# A minibinder against a Lokiarchaeota cold-shock domain protein

The starting design is a 76-residue helical minibinder that rests its second and third helices on the strands and adjoining loops of its target, a cold-shock domain (CSD) protein from Candidatus Lokiarchaeota. All structures and outcomes here are computed predictions, untested by experiment.

Target sequence: MVLKVVKGTVKWFNSRKGFGFINSEEGNDVFVHYTALSGGEDEYLTLNENDKVEFDVTEGQKGPQASNVVVTEKAPPQFGSYNHGGGGGGGRRNRY

Starting design: SREEIIEAARELLREIRRLFEAAGGNDSIVYYYYDIFKDFQKDVENPDYSEEELRLDYEDLKQMKRMFEEYLRRNQ

Predicted structure:
């Protein structure tokens, strides 16, 4: 069940393992699993640090978590994070 | 070396475990962090993991520790 619809900023997302946290505009952290990402099947789905997102907060067995996550604004390039992930380091690391 | 990164990751996991001991709560966010920690612990002890995979996990563990420390400071 959707508890509420909120906006937030991605704090951390591990694309290899498929989970992370969003800091909501309400100031709390919300768990996100990659299966909660909403988007077309024409792209692999991931999040990047500082992406702006909209999402539903739903009640999971362990507590609140994000669902129907949509990236509304991609993070701008950052010093140190602007680079591609290096050559073969990120090949098929995840199955999603 | 692979042995060096494994030992570094184990030390980091010991530091994270101490954070869980200090936290002591029934907080759902702490529970999510606990699951994340267990996943990393399983990977560090997997003999089939490459050195490159372990180095990536080590960087992720550092991030996890920072996020968890910040969470605990806000919620004490």
């Amino acid at each position: 069940m959707v508890l509420k619809v909120v906006k937030g900023t991605v704090k951390w997302f591990n694309s290899r393992k498929g989970f992370g946290f969003i800091n909501s505009e309400e100031g709390n952290d919300v768990f996100v699993h990659y299966t909660a990402l909403s988007g077309g099947e024409d792209e692999y789905l991931t999040l990047n640090e500082n992406d702006k997102v909209e999402f539903d907060v739903t009640e999971g067995q362990k507590g609140p978590q994000a669902s129907n996550v949509v990236v509304t604004e991609k993070a701008p390039p950052q010093f140190g994070s602007y680079n591609h992930g290096g050559g073969g380091g990120g090949g098929r690391r995840n199955r999603y | 070396s692979r042995e060096e990164i494994i030992e570094a990751a184990r030390e980091l996991l010991r530091e994270i475990r101490r954070l869980f001991e200090a936290a002591g709560g029934n907080d759902s966010i702490v529970y999510y962090y606990y699951d994340i920690f267990k996943d990393f612990q399983k990977d560090v002890e997997n003999p089939d993991y490459s050195e490159e995979e372990l180095r990536l996990d080590y960087e992720d563990l550092k991030q996890m520790k920072r996020m968890f420390e910040e969470y605990l400071r806000r919620n004490q």

Binder Ile29, Tyr32, Tyr33, Ile36, Gln63 and Met67 cover an aromatic face formed by target Trp12, Phe19, Phe21 and Phe31. Around it, binder aspartates pair with target Arg16, Lys17 and Lys62. Each step applies several mutations to the incumbent, the best binder so far, so explanations involving single residues are inferences.

## The aromatic face and its charged rim

Step 1 combines Tyr31→Phe, Tyr33→His, Ile36→Ala and Asp60→Glu. The tyrosines touch target Lys62 and Phe21 respectively, Ile36 covers target Trp12, Phe19 and Phe21, and Asp60 bonds to target Asn14 and Arg16. Engagement with the target likely fades sharply. No reliable pose emerges, perhaps because smaller side chains at 33 and 36 leave the aromatic face poorly covered.

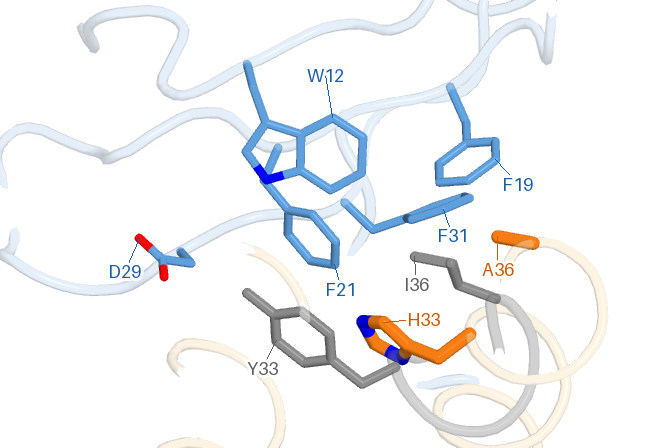
Ile36→Ala and Tyr33→His, with old side chains in gray, new ones in orange, and target Trp12, Phe19 and Phe21 in blue. Here and below, any dashes link polar atoms that lie close in one sampled model; some don't hold up in repeat predictions, and the text doesn't count them.

Step 2 makes Phe40→Gln, Asp57→Asn and Tyr71→Leu. Phe40 lies against target Lys17, Asp57 pairs with target Arg16, and Tyr71 grazes target Asp29. This mutant should bind far less avidly than the incumbent. It cannot be placed with confidence; losing two rings and a charge may leave the rim undersupported.

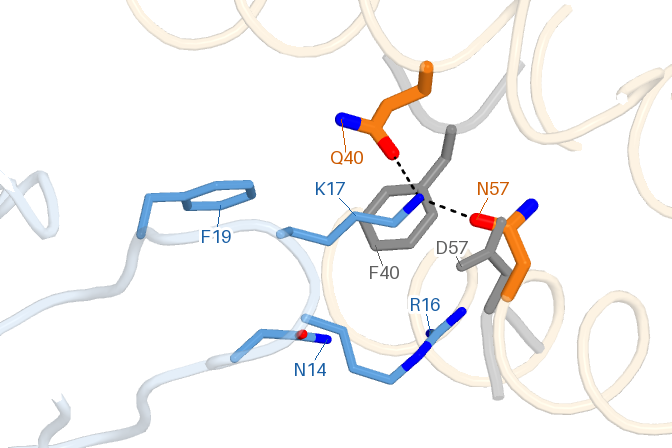
Phe40→Gln and Asp57→Asn beside target Arg16 and Lys17.

Step 3 introduces Ile29→Val, Gln63→Glu and Met67→Arg. Ile29 contacts target Phe21 and Asp29, while the other two rest on target Trp12. The predicted interface is better, and all three mutations are carried forward. Val29 keeps its contacts and Glu63 disengages, while Arg67 stays on the tryptophan and adds a salt bridge to target Glu49. Arginine plausibly suits this site because it can lie along a ring while reaching an acid.

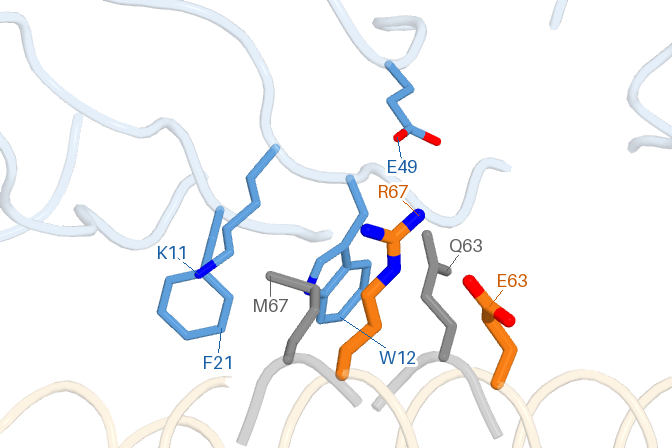
Met67→Arg and Gln63→Glu beside target Trp12 and Glu49.

Step 4 tries Asp35→Asn, Ile36→Val and Arg74→Val. Asp35 pairs with target Lys62, Ile36 now touches target Phe19, and Arg74 sits near the like-charged target Lys11. The predicted result is weaker binding. Val36 still reaches the aromatic face, but Asn35 and Val74 have no lasting partners. The lost salt bridge may outweigh any relief from repulsion.

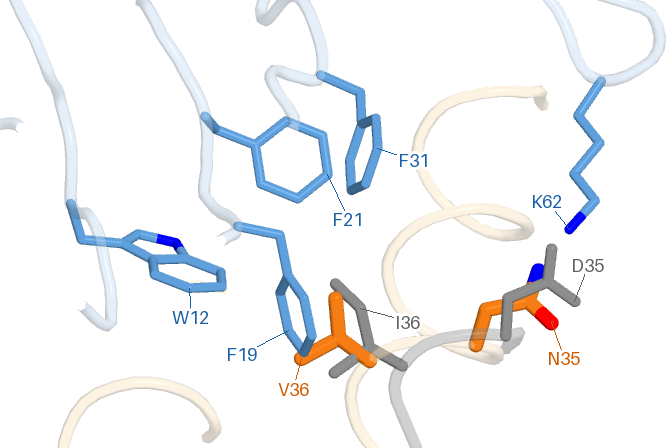
Ile36→Val and Asp35→Asn beside target Trp12, Phe19 and Lys62.

## Helix 2 along the target strands

Step 5 pairs Tyr32→Trp with Met64→Gln. Tyr32 nestles among target Phe21, Phe31, Lys62 and Gly63, hydrogen-bonding to the glycine backbone; Met64 touches target Trp12 and Phe19. With these mutations, the complex should form less readily. Trp32 retains both rings but bonds to the backbone of target Pro64 instead, and Gln64 loses target Phe19. Either the added bulk or the reduced nonpolar cover could be responsible.

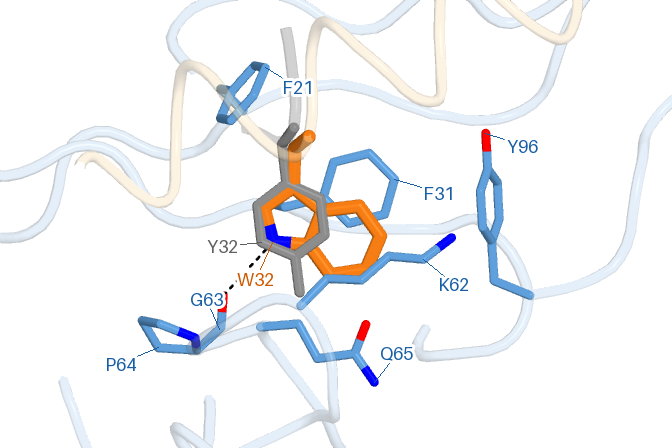
Tyr32→Trp among target Phe21, Phe31, Gly63 and Pro64.

Step 6 makes Val29→Met and Tyr71→Lys. Both original residues touch target Asp29, and the valine also meets target Phe21. When these mutations are modeled, the complex is strongly destabilized. No dependable pose remains to show why, although methionine may be too long for a site that accepts valine and isoleucine.

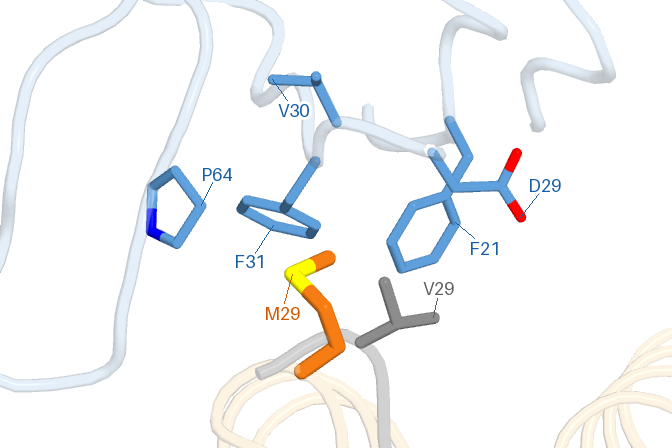
Val29→Met beside target Phe21 and Asp29.

Step 7 combines Tyr31→Phe, Asp35→Asn and Glu53→Ala. Tyr31 and Asp35 both contact target Lys62, while Glu53 skims target Arg16. Engagement likely falls steeply. The binder's placement is uncertain, but removing two acids plausibly reduces attraction to the basic rim.

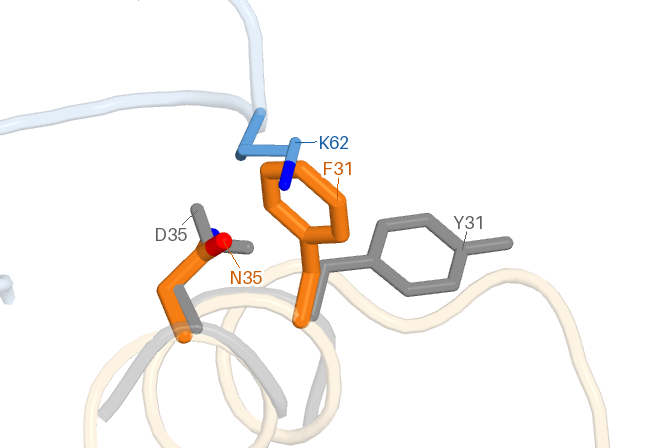
Asp35→Asn and Tyr31→Phe near target Lys62, with the variant laid onto the earlier design's pose.

Step 8 introduces Tyr32→His, Glu53→Asp and Asp60→Glu. Tyr32 links target Phe21 and Phe31 to the target's Lys62 loop, and both acids face target Arg16. The mutant should bind less avidly. Glu60 preserves its bonds and Asp53 brushes the target's glycine-rich tail. His32 keeps the rings and gains a backbone hydrogen bond to target Tyr96, but releases the loop, suggesting that reach matters here.

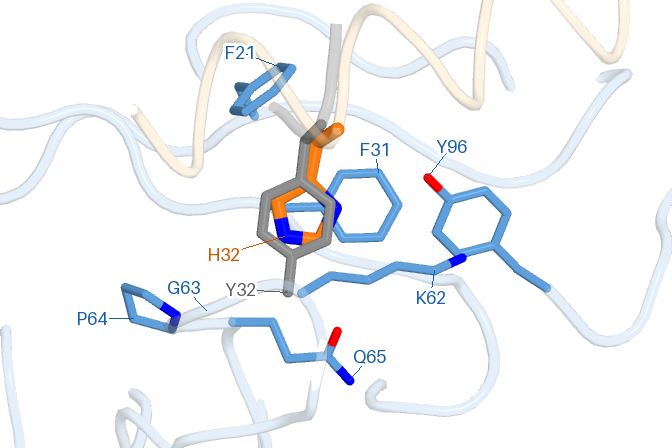
Tyr32→His among target Phe21, Phe31, Lys62 and Tyr96.

Step 9 tries Ile36→Val, Glu53→Lys and Arg67→Lys. Ile36 touches target Phe19, Glu53 is near target Arg16, and Arg67 spans target Trp12 and Glu49. The interface is likely worse than the incumbent's. The packing persists, but Lys67 misses the salt bridge, so positive charge alone seems insufficient to reach the acid. Lys53 may also repel the nearby target arginine.

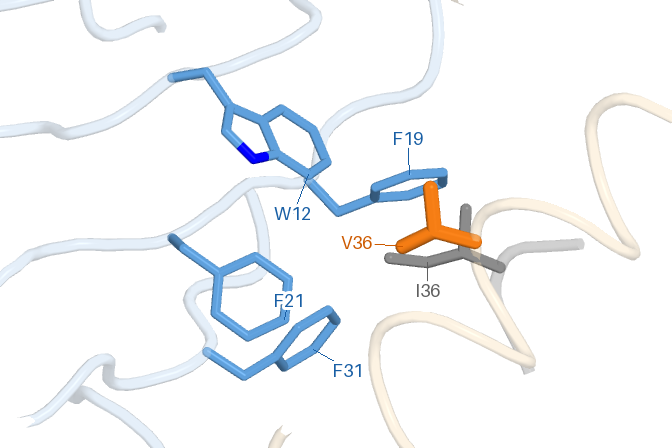
Ile36→Val beside target Trp12, Phe19 and Phe21.

Step 10 makes Tyr32→Arg, Asp39→Met, Phe40→Tyr and Glu45→Asp. Tyr32 lies between target Phe21, Phe31 and Lys62, Phe40 touches target Lys17, and neither acid has a stable partner. The set produces tighter predicted binding and becomes the incumbent. Arg32 covers both rings and hydrogen-bonds to the backbone of target Lys62, as its flat, donor-rich guanidinium group allows. Met39 meets target Lys17 and Tyr96, Tyr40 keeps its contact, and Asp45 stays free. Binder Asp35, Ile36 and Glu53 also engage the target's tail, which may help offset packing lost by binder Val29 and Met64.

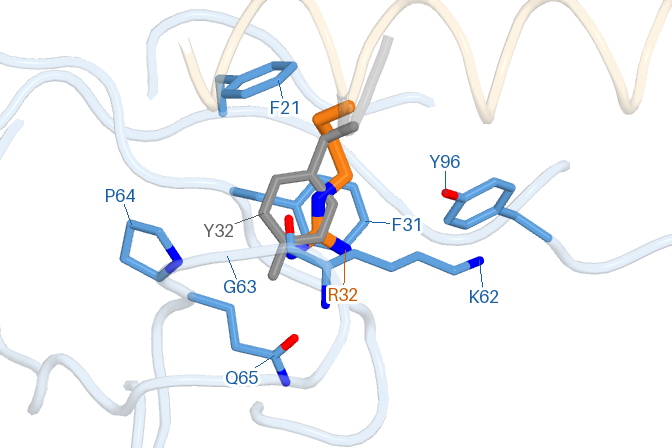
Tyr32→Arg among target Phe21, Phe31, Lys62 and Tyr96.

## The central patch and the target's tail

Step 11 combines Gly25→Ile, Asp35→Glu, Met39→Asp and Arg67→Met. Gly25 has no regular partner, Asp35 holds target Lys62 and Tyr96, Met39 touches target Lys17 and Tyr96, and Arg67 spans target Trp12 and Glu49. The complex is expected to form less readily. Ile25 and Asp39 make no lasting contact, Glu35 only grazes its lysine, and Met67 keeps just the tryptophan. The lost salt bridges and tail contacts probably contribute.

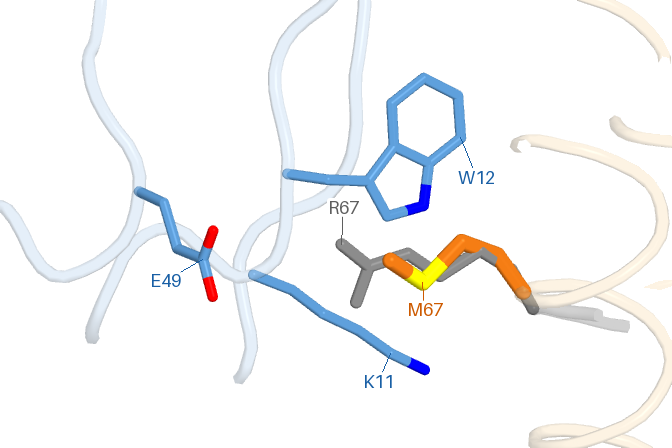
Arg67→Met beside target Lys11, Trp12 and Glu49.

Step 12 introduces Arg32→Glu, Ile36→Tyr, Tyr40→Pro and Tyr49→Ser. Arg32 and Ile36 cover the aromatic face, Tyr40 touches target Lys17, and Tyr49 skirts target Lys17 and Asn94. The modeled complex is severely destabilized, with no trustworthy pose. Proline may disrupt helix 2, and a glutamate side chain cannot donate arginine's hydrogen bond.

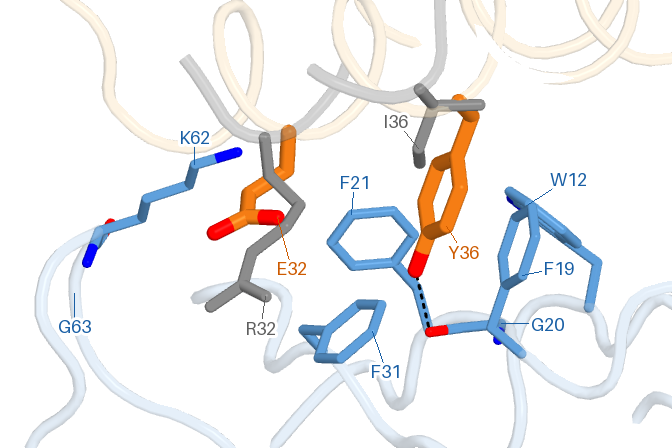
Arg32→Glu and Ile36→Tyr beside target Phe19, Phe21, Phe31 and Lys62.

Step 13 pairs Arg32→Ser with Glu53→Ile. Arg32 joins target Phe21, Phe31 and Lys62, while Glu53 hydrogen-bonds to target Asn94. Engagement likely weakens greatly. Ser32 touches the rings but not the lysine, Ile53 merely brushes target Arg16, and helix 2 loses target Tyr96. Releasing both loop and tail could explain the size of the drop.

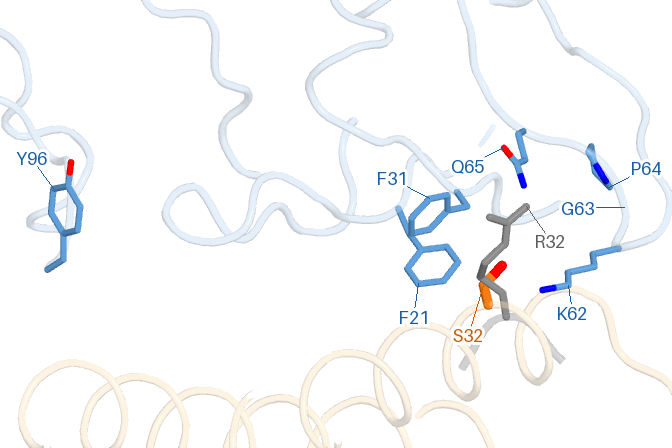
Arg32→Ser among target Phe21, Phe31, Lys62 and Tyr96.

Step 14 tries Ser28→Thr, Arg32→His and Tyr33→Arg. Ser28 grazes target Pro64, Arg32 covers target Phe21 and Phe31, and Tyr33 lies on target Trp12 and Phe21, hydrogen-bonding to the former. The mutant should bind much less avidly. The binder shifts, with Thr28 still peripheral. His32 bonds to the target's loop backbone and Arg33 pairs with target Asp29, but Arg33 also leaves target Trp12 and approaches the positive target Lys11. The new polar bonds apparently do not repay the lost aromatic packing.

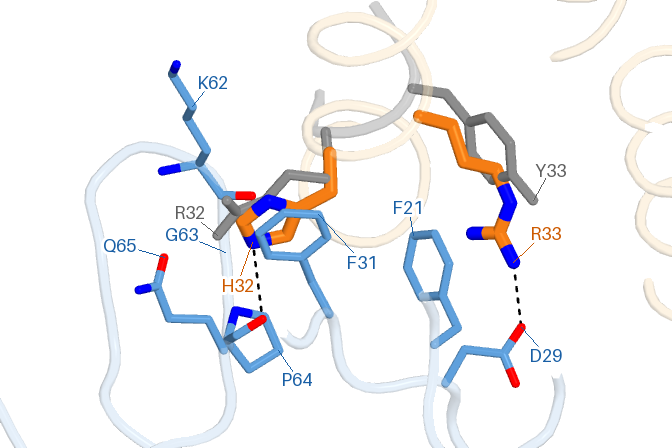
Arg32→His and Tyr33→Arg beside target Phe21, Asp29, Phe31 and Lys62.

## The flanking lysines and their neighbors

Step 15 makes Asp35→Glu and Arg67→Trp. Asp35 bonds to target Lys62 and Tyr96, and Arg67 contacts target Trp12 and Glu49. The predicted interface is far worse. Glu35 retains only its salt bridge, while Trp67 abandons both partners for a hydrogen bond to target Asp29. The pose shifts and binder Tyr33 leaves target Trp12, possibly because the bulky new ring fits poorly.

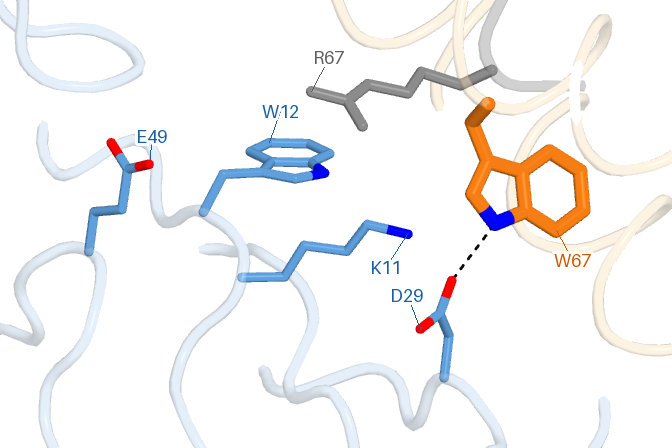
Arg67→Trp beside target Trp12, Asp29 and Glu49.

Step 16 pairs Asp43→Glu with Arg74→Glu. Asp43 forms a salt bridge with target Lys17, and Arg74 lies close to target Lys11. The expected result is tighter binding, and both mutations are kept. Glu43 maintains its bridge and Glu74 forms one with target Lys11, although binder Asp57 loses a pairing with target Lys17. Turning repulsion into attraction is the likeliest explanation.

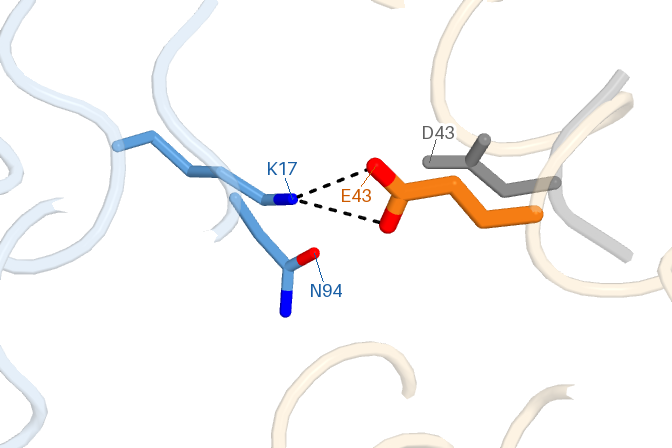
Asp43→Glu beside target Lys17 and Asn94.

Step 17 combines Asp35→Glu, Met39→Leu, Glu52→Arg and Arg67→His. Asp35 and Met39 share target Tyr96 and touch target Lys62 and Lys17 respectively; Glu52 is free, and Arg67 contacts target Lys11, Trp12 and Glu49. The complex should form about as readily, so the incumbent stays. Glu35 keeps its salt bridge, Leu39 moves to target Phe19, Arg52 remains free, and His67 holds only target Trp12. New contacts from binder Tyr31, Tyr40 and Asp57 may balance the losses.

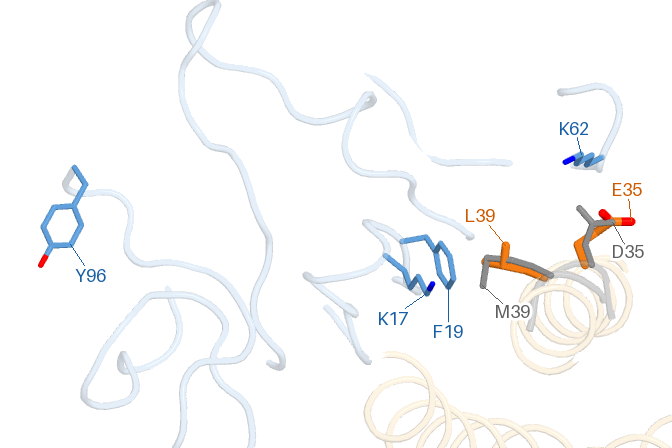
Met39→Leu and Asp35→Glu beside target Lys17, Phe19, Lys62 and Tyr96.

Step 18 introduces Arg32→Trp, Glu43→Asp and Asp60→Glu. Arg32 covers its two rings and hydrogen-bonds to target Lys62 and Gln65, while the acids pair with target Lys17 and Arg16 respectively. In the model, the complex is destabilized. Both acids keep their bridges, but Trp32 packs without hydrogen bonding, suggesting that bulk does not replace arginine's donors.

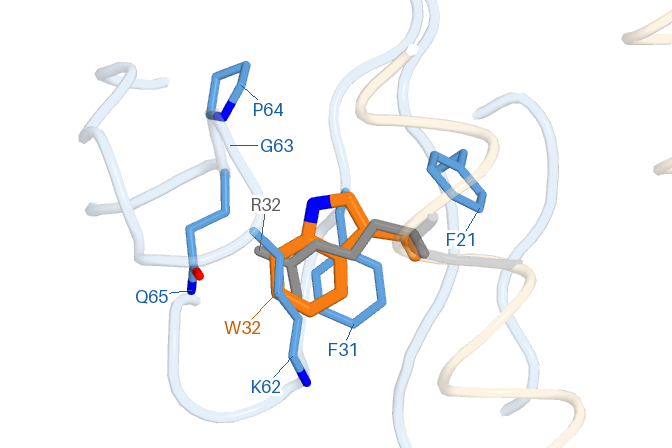
Arg32→Trp among target Phe21, Phe31, Lys62 and Gln65.

## The whole interface

The best design comes from step 16. It carries Ile29→Val, Tyr32→Arg, Asp39→Met, Phe40→Tyr, Asp43→Glu, Glu45→Asp, Gln63→Glu, Met67→Arg and Arg74→Glu. Its interface is confidently predicted and ranks far above the starting one.

Final design: SREEIIEAARELLREIRRLFEAAGGNDSVVYRYYDIFKMYQKEVDNPDYSEEELRLDYEDLKEMKRRFEEYLRENQ

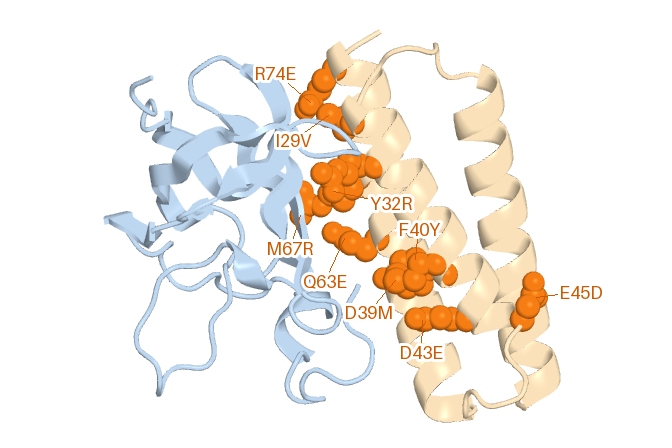
The final complex, with the target pale blue, the binder pale orange, and side chains that differ from the start as orange spheres.

The predictions favor a binder that covers the target's aromatic face with a compact branched residue at 29, tyrosine at 33 and isoleucine at 36, with a nonpolar side chain at 39 and an aromatic one at 40 alongside. At 32 and 67 they favor arginine, which combines ring packing with polar bonds, although histidine at 67 is tolerated in one combination. Around this center they favor acids: 35 facing target Lys62, 43 facing target Lys17, 57 and 60 facing target Arg16, and 74 facing target Lys11.

The predictions disfavor combinations that neutralize the acids at 35 or 57, shrink 32 or 36, place tryptophan at 32 or 67, or put proline in helix 2. Because no mutation is tested alone, each preference remains an inference from grouped changes.